# Minibinder variants against Exosporium protein C

The target was Exosporium protein C from Cohnella.

Target sequence: MTTLLAYNATVVTPITDGVQINVPQTPAGVGIATVIVNVPNVVPRYVEIRATVGIRGDEGTGQYLFRLFRGTTEIYYSLLGAEAGFEKFYLNTIQKTDGNAAPGPHAYTLSIEKFTPDLSLTVIGPVEISASVYG

Starting minibinder: DPDAIYDVSDAELAKMSPEERKALKRKMGKAFMERFPDNKALNKVVRELLDMEAIDPAAFFRALLELAKQQ

Computed backbone of the complex, before any changes:
Amino acid sequence: MTTLLAYNATVVTPITDGVQINVPQTPAGVGIATVIVNVPNVVPRYVEIRATVGIRGDEGTGQYLFRLFRGTTEIYYSLLGAEAGFEKFYLNTIQKTDGNAAPGPHAYTLSIEKFTPDLSLTVIGPVEISASVYG
Amino acid sequence: DPDAIYDVSDAELAKMSPEERKALKRKMGKAFMERFPDNKALNKVVRELLDMEAIDPAAFFRALLELAKQQ
């Protein structure tokens, strides 16, 4: 039987335009949300991380990337596209199952960075991250 | 309220230079670890967050406040 052992969530903003965070050019990124959860010493154990991030394309068309970190260890990335035209508002959902967290407290941080130099993006919200621990 | 030190508003952060925000991050992280000197696991998390150069300062202070509340 798999049981929910721990849960935490960080809601940075629940609405569009609740924040304004410029998205930097790779290899720089910006860490936009962090959630901290305590992982019990049980086997098996899993952490499910979920995040929702609203962005607006401000100029150009191109690619951008989310990275997810456990502490300083990158455990996930996803590549996406955006434009600044009619389809300029995006709501992105990120999900990662982490089976490699040692027992104890962990911080999970989501970052965003753009790849295409002519692309300009802003994180505008919603921004939320959660961690659910199962075992 | 010992946790008030971590409640840094976005307006206050916007007034600071990048160097001032970095110095404040280091100051608050050090103060946090000095409050809980025997909790090695907790202090490892704080050091990891300090090592994340890219972490948004508001996200960092929110994380410290959350850690303090869990204690």
């Amino acid at each position: 039987m798999t049981t929910l052992l721990a849960y935490n969530a960080t809601v940075v903003t629940p609405i569009t335009d609740g924040v304004q965070i410029n998205v930097p050019q790779t290899p720089a990124g910006v860490g936009i949300a962090t959630v901290i959860v305590n992982v019990p010493n049980v086997v098996p154990r899993y952490v499910e991380i979920r995040a929702t991030v609203g962005i607006r394309g401000d100029e150009g068309t191109g690619q951008y990337l989310f990275r997810l970190f456990r502490g300083t260890t990158e455990i996930y990335y996803s590549l996406l596209g955006a434009e600044a035209g009619f389809e300029k508002f995006y709501l992105n959902t990120i999900q990662k199952t982490d089976g490699n967290a040692a027992p104890g407290p962990h911080a999970y941080t989501l970052s965003i960075e753009k790849f295409t130099p002519d692309l300009s993006l802003t994180v505008i919200g919603p921004v939320e991250i959660s961690a659910s621990v199962y075992g | 309220d010992p946790d008030a030190i971590y409640d840094v508003s976005d307006a206050e952060l916007a007034k600071m230079s990048p160097e001032e925000r970095k110095a404040l991050k280091r100051k608050m992280g050090k103060a946090f670890m000095e409050r809980f000197p025997d909790n090695k696991a907790l202090n490892k998390v704080v050091r990891e967050l300090l090592d994340m150069e890219a972490i948004d300062p508001a996200a960092f202070f929110r994380a410290l406040l959350e850690l303090a509340k869990q204690q």

All structures and binding outcomes here were predictions, with no measurements behind them.

## Helix 3, helix 4 and the loop between them

The first design combined L49I in the binder's helix 3 with M52Y in the following loop, and was predicted to weaken binding. L49 had rested against target A107, and M52 against target F69 and T109. The variant could not be placed reliably, leaving no new contacts to read, and the starting design remained the incumbent.

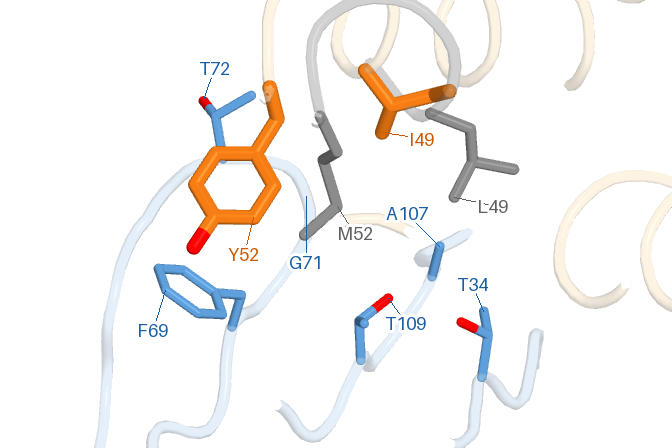
L49I and M52Y near target F69, A107 and T109, with old side chains gray, new ones orange and target residues blue. These views use one predicted model apiece and draw its polar contacts as dashes; the text follows the consensus of the predictions, so the two can differ.

A63L and L67F, both in helix 4, scored below the incumbent. A63 had only grazed target T34 and I36, while L67 had leaned on I36. Both swaps added hydrophobic bulk, so crowding was plausible, but the modelled pose was too uncertain to show it.

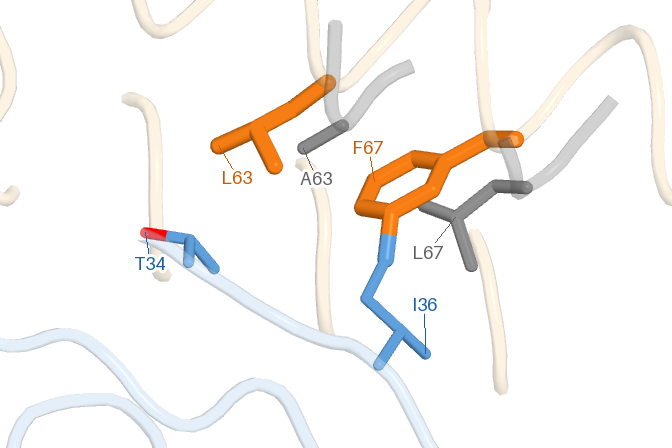
A63L and L67F beside target T34 and I36.

Pairing E48N in helix 3 with D56I in the loop reduced predicted binding. E48 had lain against the target loop at G71 and T72, and D56 had made a backbone hydrogen bond to target G31. No dependable pose emerged. Asparagine may have lacked reach, or branched isoleucine may have distorted the binder loop.

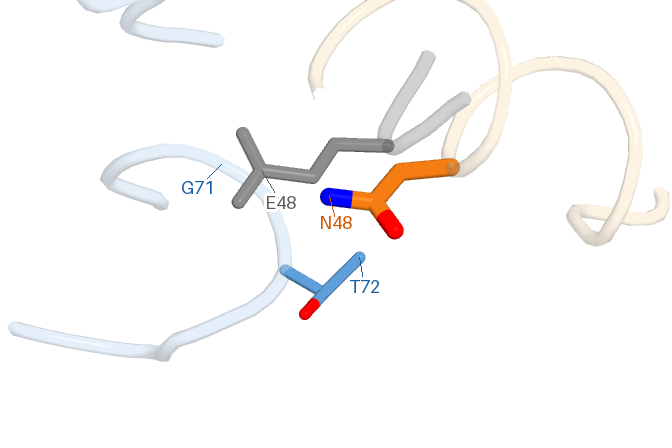
E48N near target G71 and T72, with the variant overlaid on the earlier pose.

E48D with L67K was disfavored by the calculation. Aspartate kept the charge beside target G71 and T72 on a shorter chain, while lysine put a charge where leucine had covered hydrophobic target I36. Either could have hurt, and the binder's placement was uncertain.

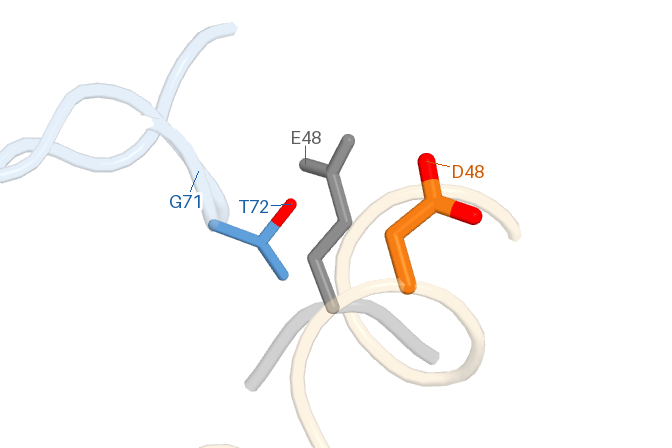
E48D beside target G71 and T72.

L67R alone was predicted to weaken binding. The leucine contact with target I36 gave way to an ill-defined complex. The likeliest reading was that this spot suited a moderately sized aliphatic side chain, which also fitted the phenylalanine and lysine designs.

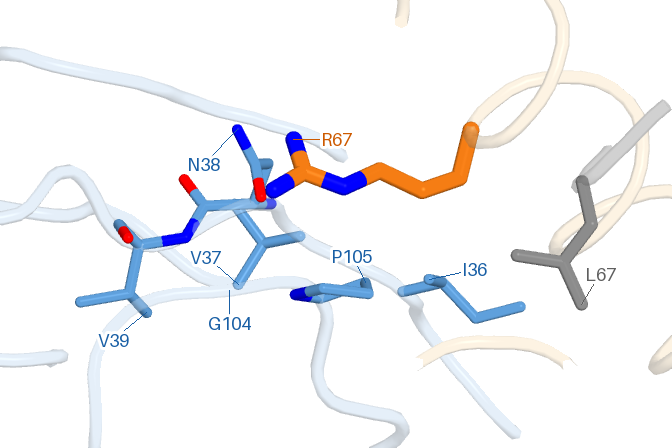
L67R near target I36, N38 and P105, with the variant overlaid on the earlier pose.

M52Y by itself scored below the incumbent. Flexible methionine had fitted against target F69 and T109, whereas the tyrosine design found no convincing position, perhaps because a rigid ring could not adapt to that surface. This swap could have accounted for the first design's result, leaving the effect of L49I unknown.

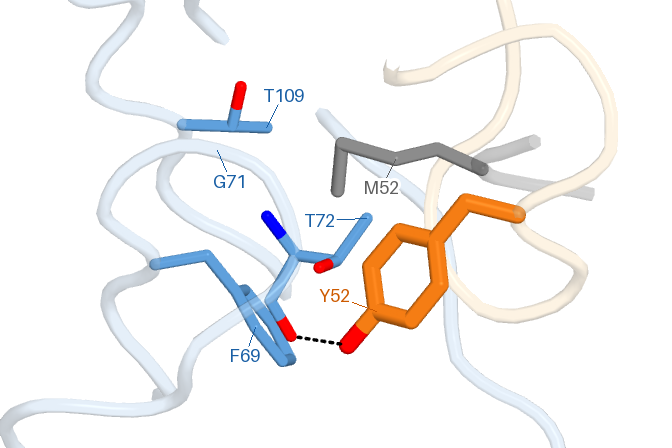
M52Y among target F69, G71, T72 and T109.

With I55K in the loop and E66Y in helix 4, the binder was predicted to bind more weakly. I55 had only brushed target G31 and T34, and E66 had just reached target N8. Such faint contacts did not explain the result, and the variant gave no reliable pose.

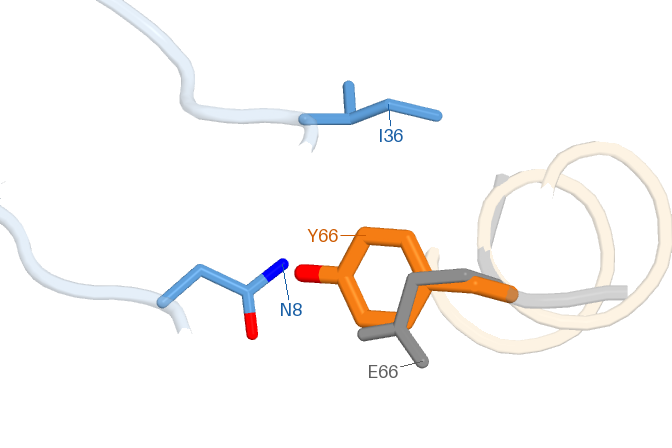
E66Y near target N8 and I36, with the variant overlaid on the earlier pose.

V45Q, in helix 3, reduced predicted binding. Valine had sat against target P105, whose ring offers a small nonpolar surface. The longer, polar glutamine probably matched it poorly, although the complex was too uncertain to confirm that.

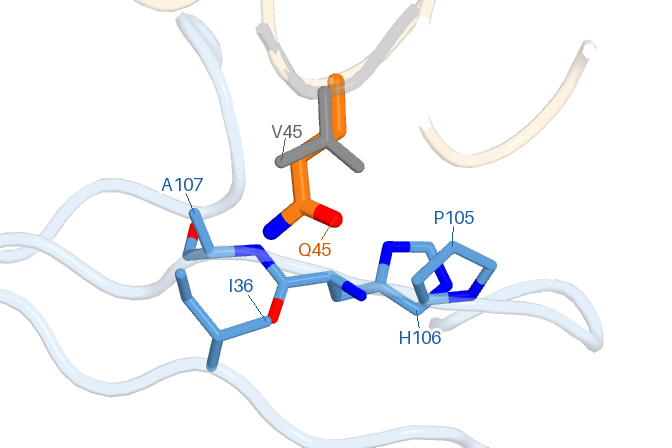
V45Q near target P105, H106 and A107, with the variant overlaid on the earlier pose.

The calculation disfavored A59P in helix 4. Alanine had made only glancing contact with target G31 and I32, and the proline design had no trustworthy placement. Proline restricts the backbone and lacks an amide hydrogen, so the cost may have been conformational.

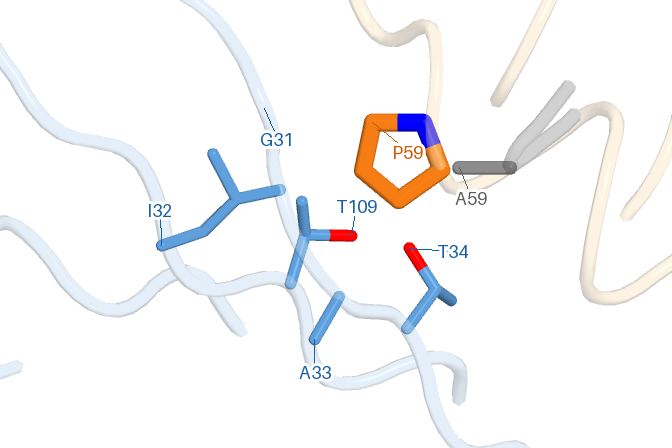
A59P near target G31, I32 and T34.

## Helix 4 and the target strands at N8 and I36

E66Q was predicted to strengthen binding. Where glutamate had scarcely met target N8, glutamine hydrogen-bonded to target N8, T10 and the backbone of I36, and lay against N8 and V35. Binder Q70 also gained contact with I36. An amide can donate hydrogen bonds as well as accept them, which probably suited this site better than a carboxylate. This design became the incumbent.

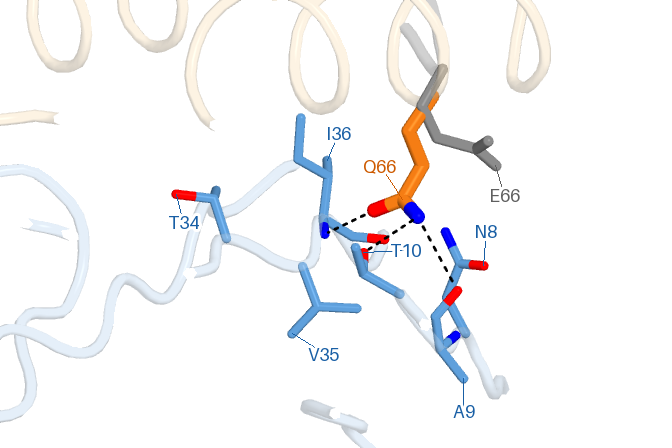
E66Q with target N8, T10, V35 and I36.

On that background, F60A and A63Q together scored far above the incumbent. F60 had lacked any lasting target contact, whereas A60 settled against target T34, previously the partner of A63. Q63 hydrogen-bonded to target N8, T10 and the I36 backbone while nestling against N8, V35 and I36.

The pose also shifted. Binder L42 met target P105, M52 reached target T72, and R62 left target V12. The backbone pairing with target G31 passed from binder A54 and D56 to E53. The new amide, the smaller residue at 60 or both may have driven the gain, and both swaps were carried forward.

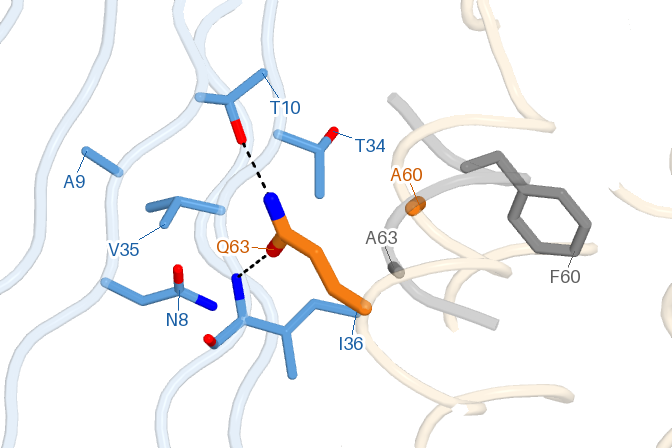
F60A and A63Q near target N8, T10, T34 and I36, with the old binder overlaid on the new pose.

## The binder loop and helix 3

The loop swaps E53Q and A54F left predicted binding about unchanged. Q53 kept the hydrogen bond to target G31, understandably for a main-chain interaction. A54 had only skimmed G31, and F54 lay against target T109, but M52 lost target T72. Gain and loss may have cancelled, and the incumbent stayed.

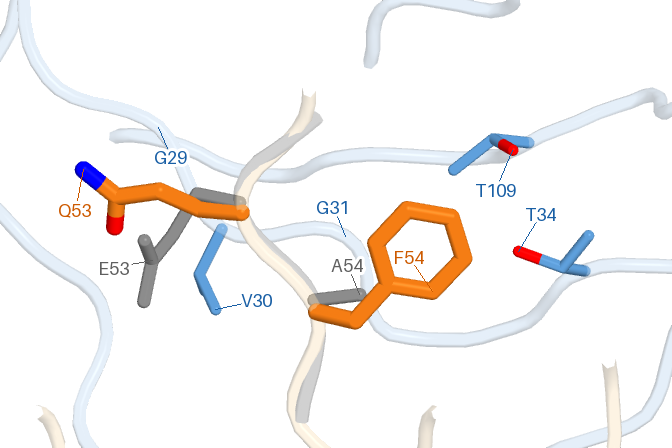
E53Q and A54F near target V30, G31 and T109.

E53P scored about level with the incumbent and was not kept. The backbone hydrogen bond to target G31 disappeared, leaving proline in light contact with target G29 and G31. Apparently that bond was dispensable, or a stiffer loop compensated for it.

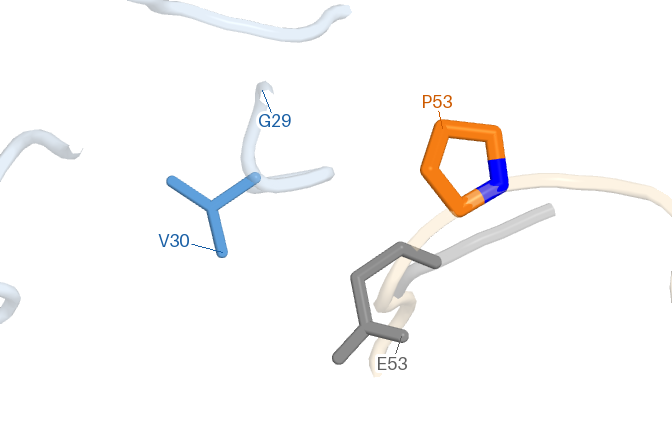
E53P beside target G29 and V30.

E48I and D51N, both in helix 3, were predicted to weaken binding. I48 still covered target G71 and T72, but N51 lost the faint contact D51 had made with T72. Elsewhere, M52 came away from target F69 and T72, and Q63 lost its hydrogen bond to target N8. These indirect losses may have explained the result, though neither swap could be singled out.

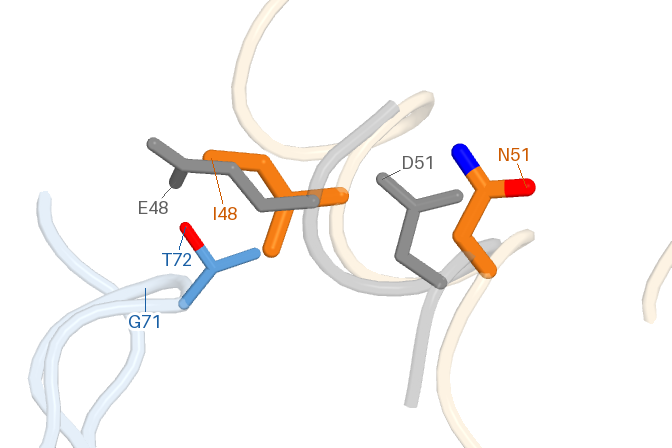
E48I and D51N beside target G71 and T72.

V45G combined with M52T scored far below the incumbent. V45 had engaged target P105, M52 had spanned target F69, T72 and T109, and without them no credible complex was modelled. Glycine removes the side chain and tends to loosen helices, while threonine lacks methionine's reach, so both patches probably suffered.

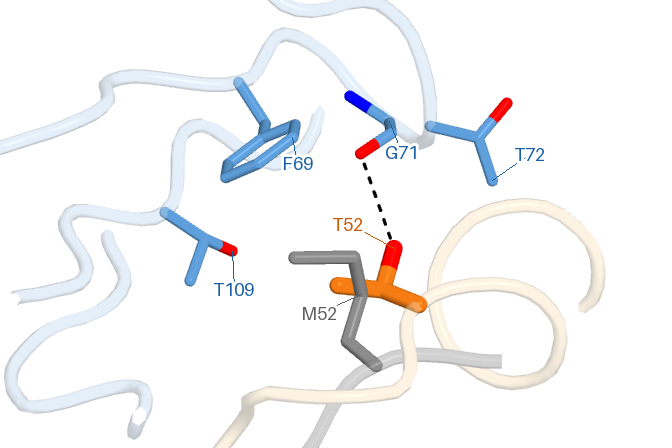
M52T among target F69, G71, T72 and T109.

D51E with A54I improved predicted binding, and both swaps were kept. The longer glutamate lay against target T72, which aspartate had only grazed, while M52 gave up its own contact there. I54 brushed target T34 and T109 in addition to G31. The extra reach at 51 offered the more visible explanation, but neither swap was tested alone.

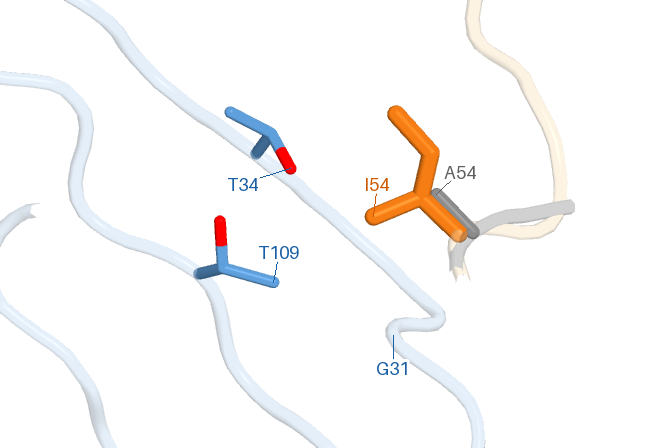
A54I near target G31, T34 and T109.

## The interface as a whole

That last design was the best overall and scored far above the start, carrying D51E, A54I, F60A, A63Q and E66Q.

Final sequence: DPDAIYDVSDAELAKMSPEERKALKRKMGKAFMERFPDNKALNKVVRELLEMEIIDPAAAFRQLLQLAKQQ

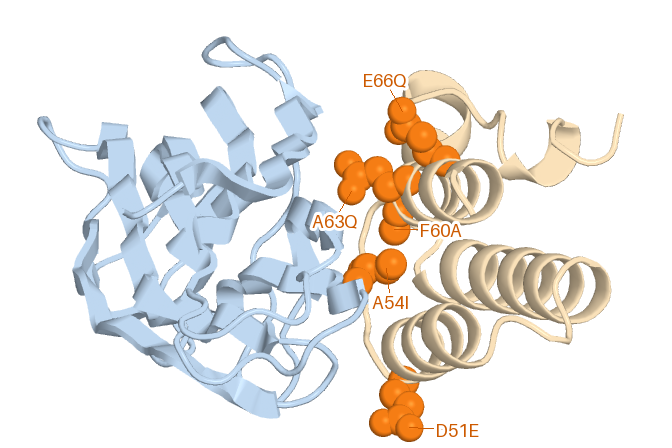
The final complex, with the target pale blue, the binder pale orange and side chains that differ from the start as orange spheres.

In its confidently modelled interface, binder A41, L42 and V45 gathered at target P105. E48 covered target G71 and T72, E51 met T72, and M52 bridged target F69 and T109. Binder E53 and I55 both touched target V30 and formed backbone hydrogen bonds with G31, and I55 also reached target I21. Q63 hydrogen-bonded to target N8, T10 and the I36 backbone, and joined binder L64 against I36. Binder L49, Q66 and L67 no longer figured among the main contacts.

The predictions favored a helix 4 glutamine facing target N8, T10 and I36, ultimately at binder position 63 and accompanied by alanine at 60. They also favored compact nonpolar residues around target P105, methionine at binder 52 and leucine beside target I36. Glutamates at binder 48 and 51 fared best, although those positions changed only in paired swaps, while 53 and 54 tolerated variety. The calculation disfavored glutamine at 45, tyrosine at 52, proline at 59 and arginine at 67, each tested alone in the starting design, and it strongly disfavored shrinking 45 and 52 together.